The target is a nuclear transport factor 2 family protein from Bacteroidota.

Target sequence: MRYTYMITAALALASLASCQQSNKEEAATNKAATTEIASSDELQKKFTEQTRNKEVVLAFYQQMFGDKDVTAVDTYILPDYIQHNPYVADGAEPFKQAAKGWFEGQPKTKIDVQRIAADGDLVFIHVRSKSATGKDVSVIDIFRLENGKIAEHWDAIQEVPEQSANAHPMF

Starting minibinder sequence: SLEEAREEMKKLLEDMEAKFSSKKGYHTLYQQIMAVARNGDMDSEEGVKIAIKKAKKMIKEFEESQQ

The two are predicted to dock like this:
Amino acid sequence: MRYTYMITAALALASLASCQQSNKEEAATNKAATTEIASSDELQKKFTEQTRNKEVVLAFYQQMFGDKDVTAVDTYILPDYIQHNPYVADGAEPFKQAAKGWFEGQPKTKIDVQRIAADGDLVFIHVRSKSATGKDVSVIDIFRLENGKIAEHWDAIQEVPEQSANAHPMF
Amino acid sequence: SLEEAREEMKKLLEDMEAKFSSKKGYHTLYQQIMAVARNGDMDSEEGVKIAIKKAKKMIKEFEESQQ
Repeated sequence: MRYTYMITAALALASLASCQQSNKEEAATNKAATTEIASSDELQKKFTEQTRNKEVVLAFYQQMFGDKDVTAVDTYILPDYIQHNPYVADGAEPFKQAAKGWFEGQPKTKIDVQRIAADGDLVFIHVRSKSATGKDVSVIDIFRLENGKIAEHWDAIQEVPEQSANAHPMF
Repeated sequence: SLEEAREEMKKLLEDMEAKFSSKKGYHTLYQQIMAVARNGDMDSEEGVKIAIKKAKKMIKEFEESQQ
């Protein structure tokens, strides 16, 4: 704990006042440590849930879009699935039917995940994809989870332009 | 080859744009074709050829809807 260095510097005890001060500092340090442990337990629970949600999204994304296996919808998606992409209909069943059309005859691929993050019940996943002409496309998908299942989806999609104002990729 | 398939797709999309870019519903057609491509394998000749076949069907249906 960072206060260890400060407490070490303050441990020059020379009098009763110093002993009383050391006891107060030790009590305050113990109270802060107890508060930190309780807050750490709450953060650990939240971290565990968010980690599980990221794992669900990664598993879904590879099975669905990589393996082209539409039964992933039955496994990972709530029936009342809410869609915010204006080109995809609302609901799990319409999504499954649209995906059948996309995937028919297509070989399996490995999803090129760039980064993934969770915030509360939301998971943000950044994927490098390809356009129809083989140019790179940056895709960010946002999923909201309920009890380990995907309930809601948004996305943002941007093709990598021919020219860039800088030397860095969009990935 | 993958390059030949990609060039065929590029020409298909260019011809589509030249014919239909001013027509009602074109942007939806374009976005639906892009979804087909992104959800396929655009790094293999096989995947690109399948996407071309699907795009051709979608363009034909769009053209018929304009008649």

All structures and outcomes here are computed predictions, and none was measured in an experiment.

The first design, R38L/D43E/A51F, was strongly disfavored by the calculation. In the starting binder, Arg38 had rested against target Ile157, Asp43 had formed a salt bridge with target Lys130, and Ala51 had only grazed target Gln106. The variant had no reliable placement on the target, so the loss could not be traced to any one change.

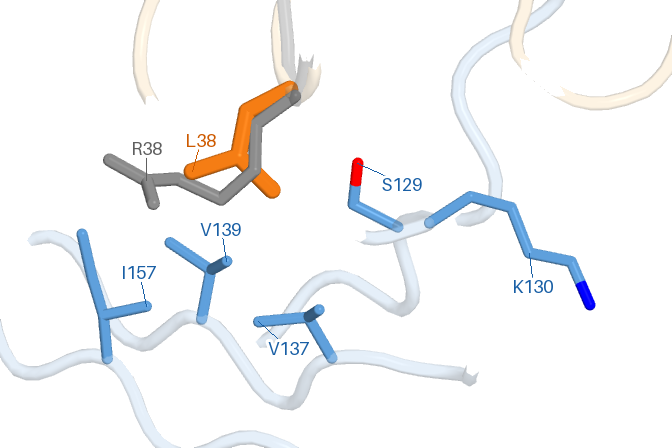
R38L is shown near target Ser129, Lys130, Val137, Val139 and Ile157, with the old side chain gray, the new one orange and target residues blue. In every panel, a dashed line is a polar contact in that particular model; the description keeps to bonds found in a majority of the models.

A35M was predicted to strengthen binding. Ala35, in the binder's second helix, had hardly reached target Trp102, whereas methionine lay against Tyr87, Val88 and Trp102. Its long, flexible, nonpolar side chain probably filled space on this hydrophobic patch that alanine left empty. This design became the running best.

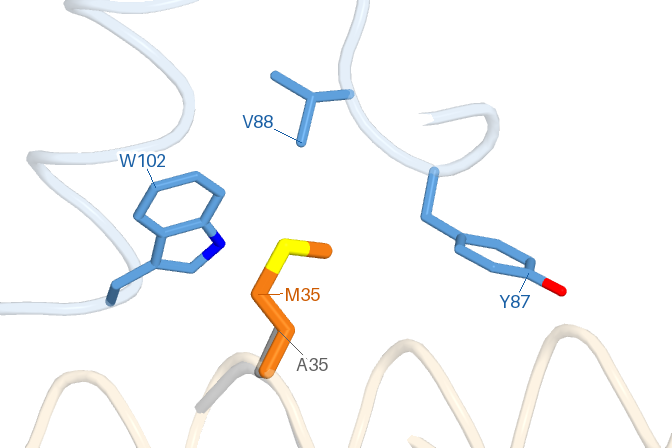
A35M is shown with target Tyr87, Val88 and Trp102.

R6L/D43S/I50L was inferior by the score. Binder Leu6 kept the arginine's contacts with target Thr133 and Gly134, and Leu50 kept the isoleucine's with Gly105 and Gln106. Ser43 in the binder's loop, however, gave up the salt bridge to target Lys130, and binder Thr28 lost touch with Tyr87. The missing charge pair was a plausible cause, though it was not tested alone.

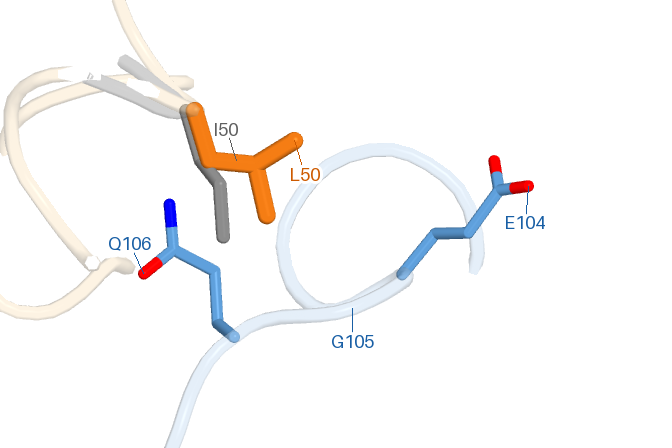
I50L is shown with target Glu104, Gly105 and Gln106.

M42Q/I50A/A51F was predicted to be severely damaging. Met42 in the binder's loop had lain against target Lys130 and Ala132, but glutamine only skimmed Ser131, Ala132 and Gly134. In the third helix, Ala50 lost the contacts with target Gly105 and Gln106, and Phe51 found no stable partner. Binder Gln32 and Val36 reached target Trp102, while His27 and Thr28 let go of Tyr87. Removing nonpolar surface at both 42 and 50 may have loosened the fit.

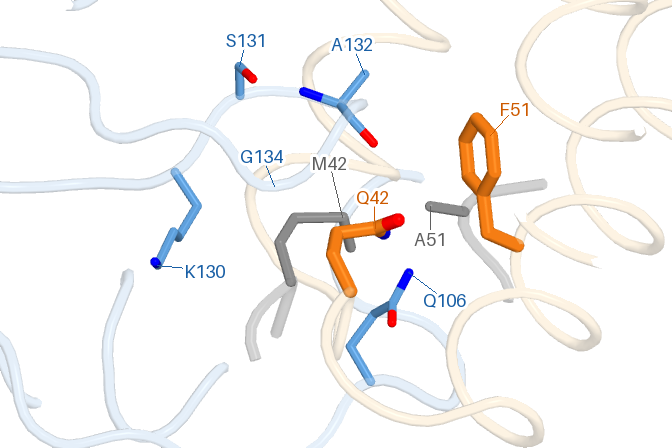
M42Q and A51F are shown with target Gln106, Lys130, Ser131, Ala132 and Gly134.

The calculation heavily disfavored Y30D/G40E/D43Y and yielded no trustworthy complex. Binder Tyr30 had been at the fringe of target Glu159, and Gly40 at the fringe of Lys68 and Gln106. Aspartate might have repelled Glu159, replacing glycine might have strained the binder's loop, and Tyr43 could not form a salt bridge with target Lys130. These explanations could not be separated.

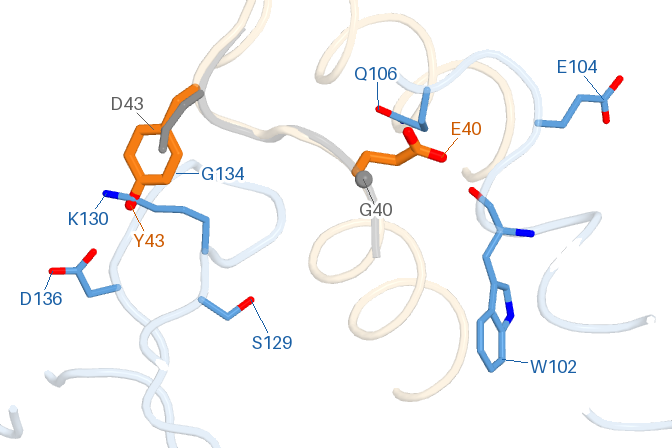
G40E and D43Y are shown on the variant laid onto the earlier design's pose, with target Trp102, Glu104, Gln106, Ser129, Lys130, Gly134 and Asp136.

T28I was predicted to weaken binding. Thr28, in the binder's second helix, had sat against target Tyr87. Isoleucine made no lasting contact, and the neighboring binder His27 lost its hydrogen bond to the same tyrosine. The smaller, polar threonine seemed to suit this spot better, even beside an aromatic ring.

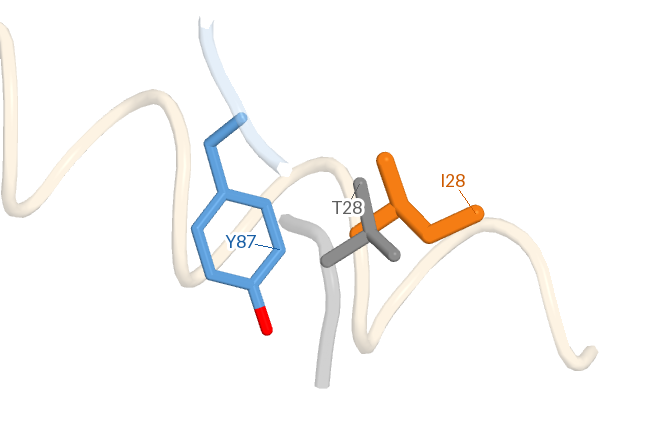
T28I is shown with target Tyr87.

A5L/Q32L/D41N/I50T was superior by the score. Binder Leu32 traded a hydrogen bond to the backbone of target Tyr87 for nonpolar contact with that residue. Asn41 kept the backbone hydrogen bond to target Gln106 and the contact with Pro107, left Thr109, and bonded to the backbone of Lys108. Unlike aspartate, asparagine has an amide that can donate a hydrogen bond. Thr50 stayed against target Gly105 and Gln106 and added a hydrogen bond to the Gly105 backbone, while position 5 remained off the interface.

Nearby, the backbone of binder Asn39 and Gly40 gained hydrogen bonds to target Lys68. A better polar match to the target's loops may have explained the gain, although no change was isolated. All four were carried into the new running best.

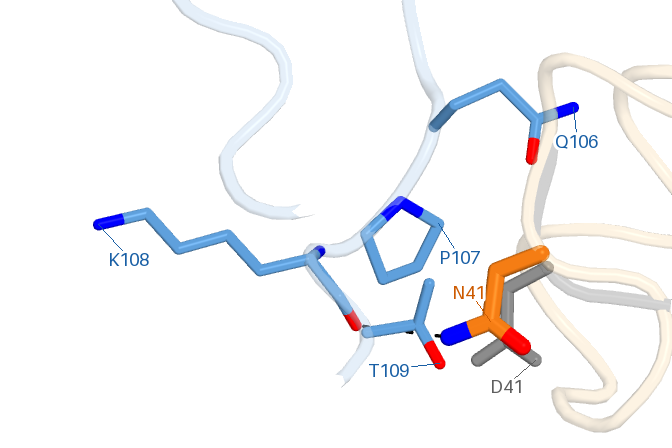
D41N is shown with target Gln106, Pro107, Lys108 and Thr109.

N41I on its own was predicted to weaken binding sharply. Isoleucine touched target Thr109 but lost the asparagine's hydrogen bonds to Gln106 and Lys108 and its contact with Pro107. Its neighbors suffered too, as binder Asn39 lost its bond to target Lys68 and Met42 left Lys130. A new salt bridge from binder Lys54 to target Glu104 did not compensate. The loop probably needed a compact polar residue here, such as the earlier aspartate or asparagine, to hold its shape against the target.

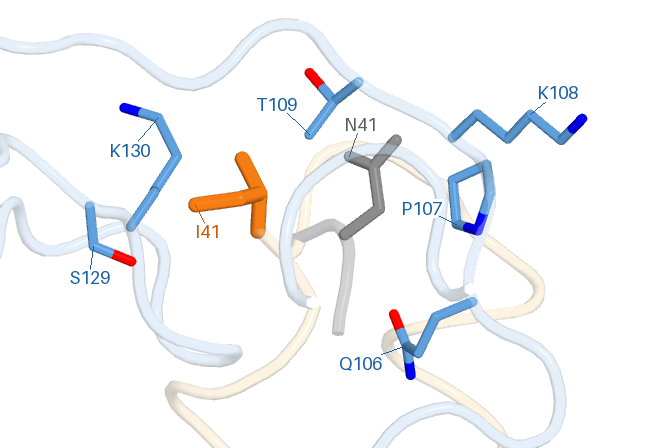
N41I is shown with target Gln106, Pro107, Lys108, Thr109, Ser129 and Lys130.

K10L/Y30L/K54Q was disfavored by the calculation. Binder Leu10 still met target Thr133, and Leu30 lost only a marginal contact with Glu159. The clearest difference lay in the third helix, where Lys54 had donated hydrogen bonds to the backbone of target Gly101, Trp102 and Glu104, and glutamine kept only the one to Gly101. Lysine's reach and charge may have suited the carbonyl groups exposed at the end of that target helix.

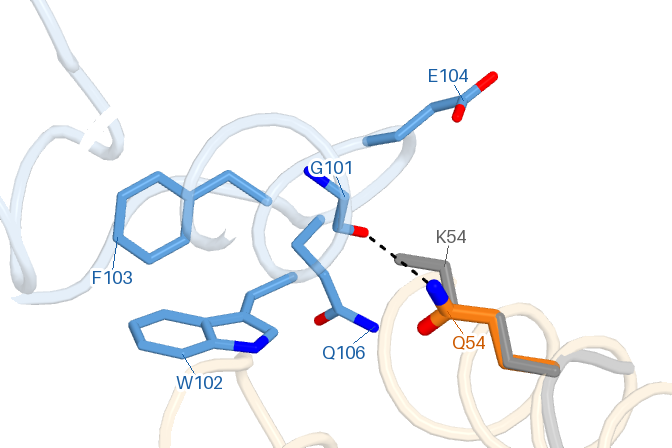
K54Q is shown with target Gly101, Trp102, Phe103, Glu104 and Gln106.

L32F was predicted to be highly damaging. Leucine had rested on target Tyr87, but the phenyl ring settled against Gly101 and Trp102 instead. Contacts shifted along the binder's second helix: some were gained, but Met35 lost target Tyr87, Arg38 lost Val137 and Asn39 lost Phe65. The ring was probably too bulky and rigid to fit without disturbing the helix.

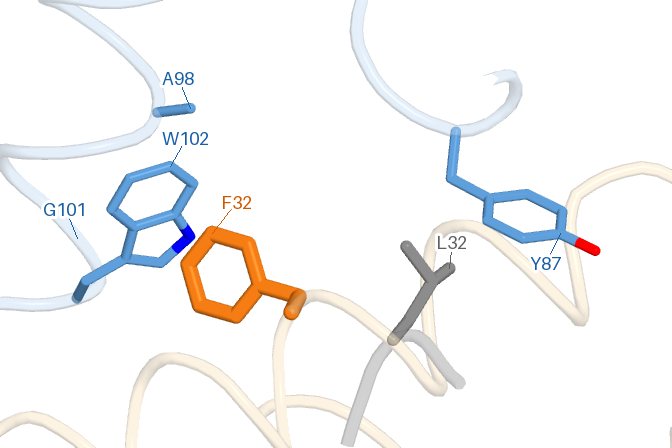
L32F is shown with target Tyr87, Ala98, Gly101 and Trp102.

Y30K/M34E/A51L was predicted to be advantageous. Binder Glu34 kept the methionine's contact with target Ala132 and added a hydrogen bond to its backbone, despite lying near the like-charged Glu159. Leu51 also reached Ala132, whereas alanine had only brushed Gln106, and Lys30 had no persistent target partner. The backbone of binder Arg38 gained a hydrogen bond to target Ser129, while Lys54 lost its bonds to Trp102 and Glu104.

A closer grip around target Ala132 was the likeliest source of the gain. The outcome also suggested that the Lys54 bonds lost in the K54Q design were not indispensable. With all three changes kept, this design became the running best.

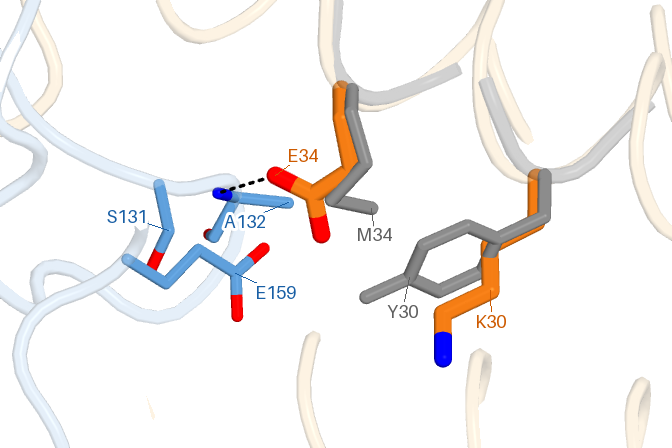
M34E and Y30K are shown with target Ser131, Ala132 and Glu159.

L32Q/I33K/E34F was far inferior by the score. The binder shifted on the target, and its Phe34 left Ala132 for a largely hydrophobic site formed by Phe65, Asn85, Val88, Phe95 and His153. Gln32 moved from target Tyr87 to Trp102, and Lys33 made no consistent contact. In the first helix, binder Arg6 and Met9 lost their hold on the target loop from Ala132 to Gly134. The aromatic ring may have found its new site at the expense of the wider interface.

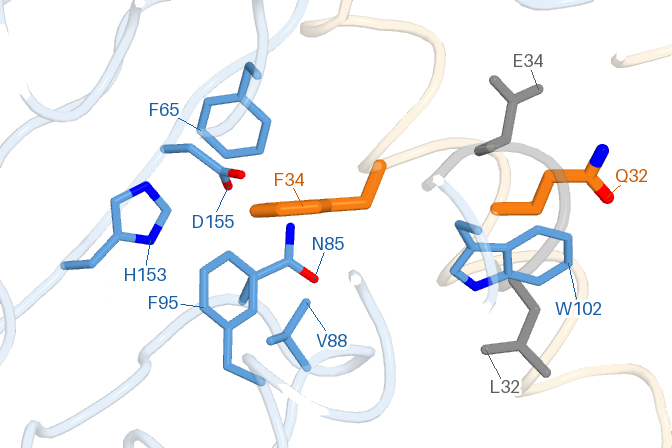
E34F and L32Q are shown with the old binder laid onto the new pose, among target Phe65, Asn85, Val88, Phe95, Trp102, His153 and Asp155.

R6Y/M35Q/L51T was predicted to be tolerated, scoring about level with the running best, and was not carried forward. Binder Tyr6 kept the contacts with target Thr133 and Gly134 without placing a positive charge near Lys130. Gln35 still lay against target Trp102 and hydrogen-bonded to the Tyr87 backbone, but lost Val88. Thr51 exchanged contact with target Ala132 for a hydrogen bond to Gln106, while binder Gly47 lost its own bond to that glutamine. Polar gains seemed roughly to offset the losses.

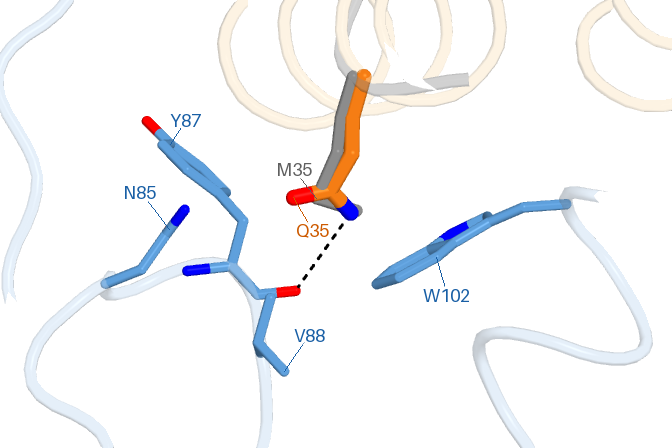
M35Q is shown with target Asn85, Tyr87, Val88 and Trp102.

L32I made essentially no difference to the score, and leucine was retained. Binder Ile32 touched target Tyr87 only faintly. Set beside L32F, this suggested that avoiding bulk at position 32 mattered more than close contact with the tyrosine.

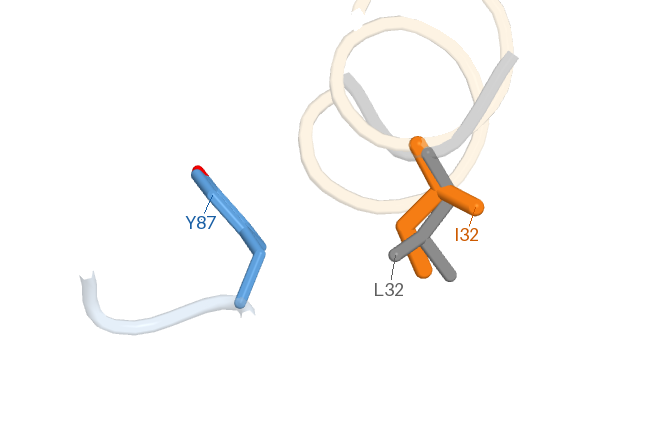
L32I is shown with target Tyr87.

Q31E/L32V/N41T/G47Q was strongly disfavored by the calculation, which could not place the binder with any certainty. Binder Gln31 and Leu32 had both met target Tyr87, while Asn41 and Gly47 had hydrogen-bonded through their backbones to Gln106. Threonine branches close to the backbone, as does the isoleucine tried earlier at 41, and a side chain at 47 might have crowded the target's loop. Neither explanation could be confirmed.

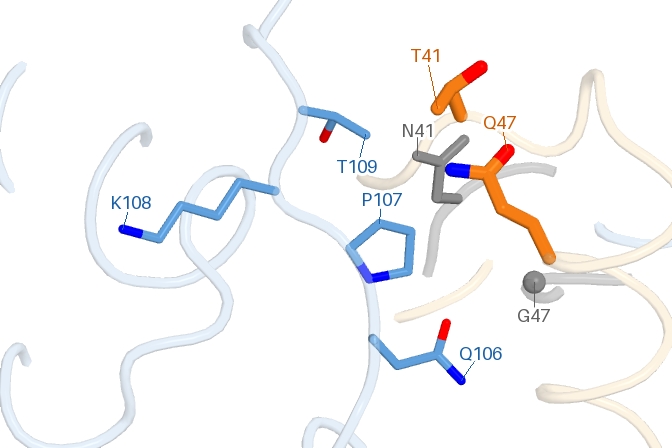
N41T and G47Q are shown with target Gln106, Pro107, Lys108 and Thr109.

K10N/T28N/M35V/N39D was predicted to weaken binding. Binder Asn10 preserved the contact with target Thr133, and Asp39 preserved those with Phe65, Trp102 and Lys68. The shorter Val35 kept target Trp102 but no longer reached Tyr87 or Val88, and Asn28 only grazed Tyr87. Thinner coverage of this patch fitted the earlier results at 28 and 35, though placing a charge beside aromatic rings at 39 could also have contributed.

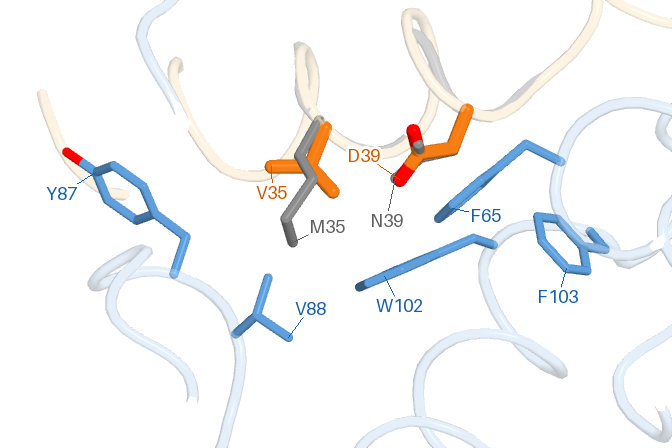
N39D and M35V are shown with target Phe65, Tyr87, Val88, Trp102 and Phe103.

Q31Y/E34R/S44I/E46N proved markedly inferior by the score and gave no dependable binding arrangement. Binder Gln31 had contacted target Tyr87, Glu34 had bonded to the Ala132 backbone, and Glu46 and, marginally, Ser44 had met Pro107. Arginine at 34 might have been expected to pair with target Glu159, but no benefit appeared in this combination. The former contacts did not reveal which change was responsible.

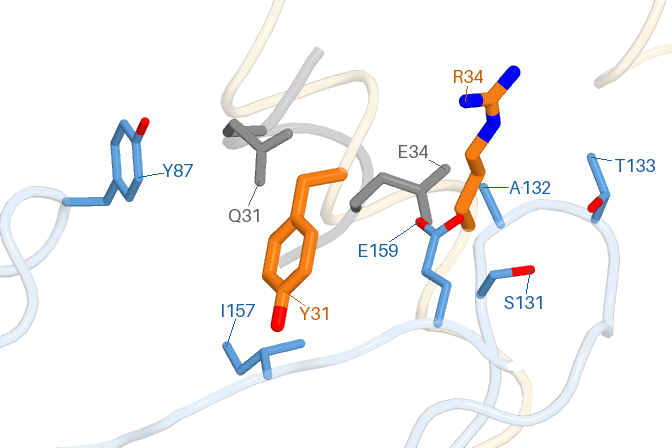
Q31Y and E34R are shown on the variant laid onto the earlier design's pose, with target Tyr87, Ser131, Ala132, Thr133, Ile157 and Glu159.

The best design overall carried A5L/Y30K/Q32L/M34E/A35M/D41N/I50T/A51L. It was far superior to the start by the score, and its interface was predicted with confidence.

Final minibinder sequence: SLEELREEMKKLLEDMEAKFSSKKGYHTLKQLIEMVARNGNMDSEEGVKTLIKKAKKMIKEFEESQQ

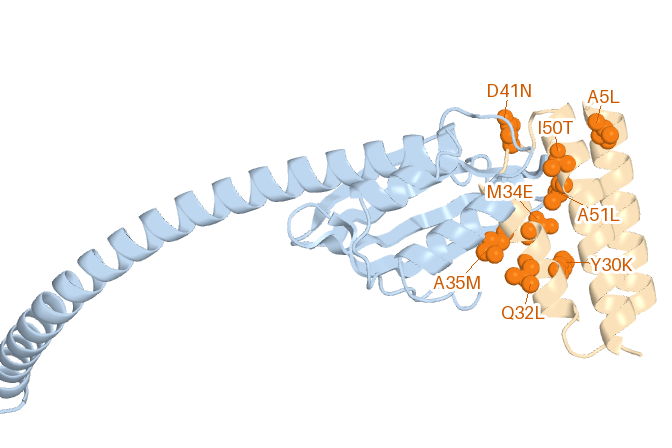
The final complex is shown with the target pale blue, the binder pale orange and the side chains that differ from the start as orange spheres.

The predictions favored a binder that engaged three parts of this target. The patch of target Tyr87, Val88 and Trp102 called for a long, flexible side chain at binder position 35, with methionine best supported and glutamine tolerated in combination. Beside it, the calculation preferred threonine to isoleucine at 28, and leucine or isoleucine to phenylalanine at 32.

The target loop from Gly105 to Lys108 favored polar partners for its backbone, chiefly binder Asn41, supported by Gly47 and Thr50. Next to these, binder Asn39 and Gly40 held target Lys68, and Lys54 reached Gly101. The target stretch from Ser129 to Gly134 was met by the binder's first helix and by Arg38 and Met42, with Glu34 and Leu51 against Ala132 and the acidic Asp43 paired with Lys130.

The clearest things to avoid, each predicted to be damaging by itself, were a bulky ring at binder position 32 and a branched nonpolar residue at 28 or 41. Replacing Asp43, Gly40 or Gly47, or placing phenylalanine at 34 or 51, occurred only in disfavored designs, but always alongside other changes, so those warnings were less certain.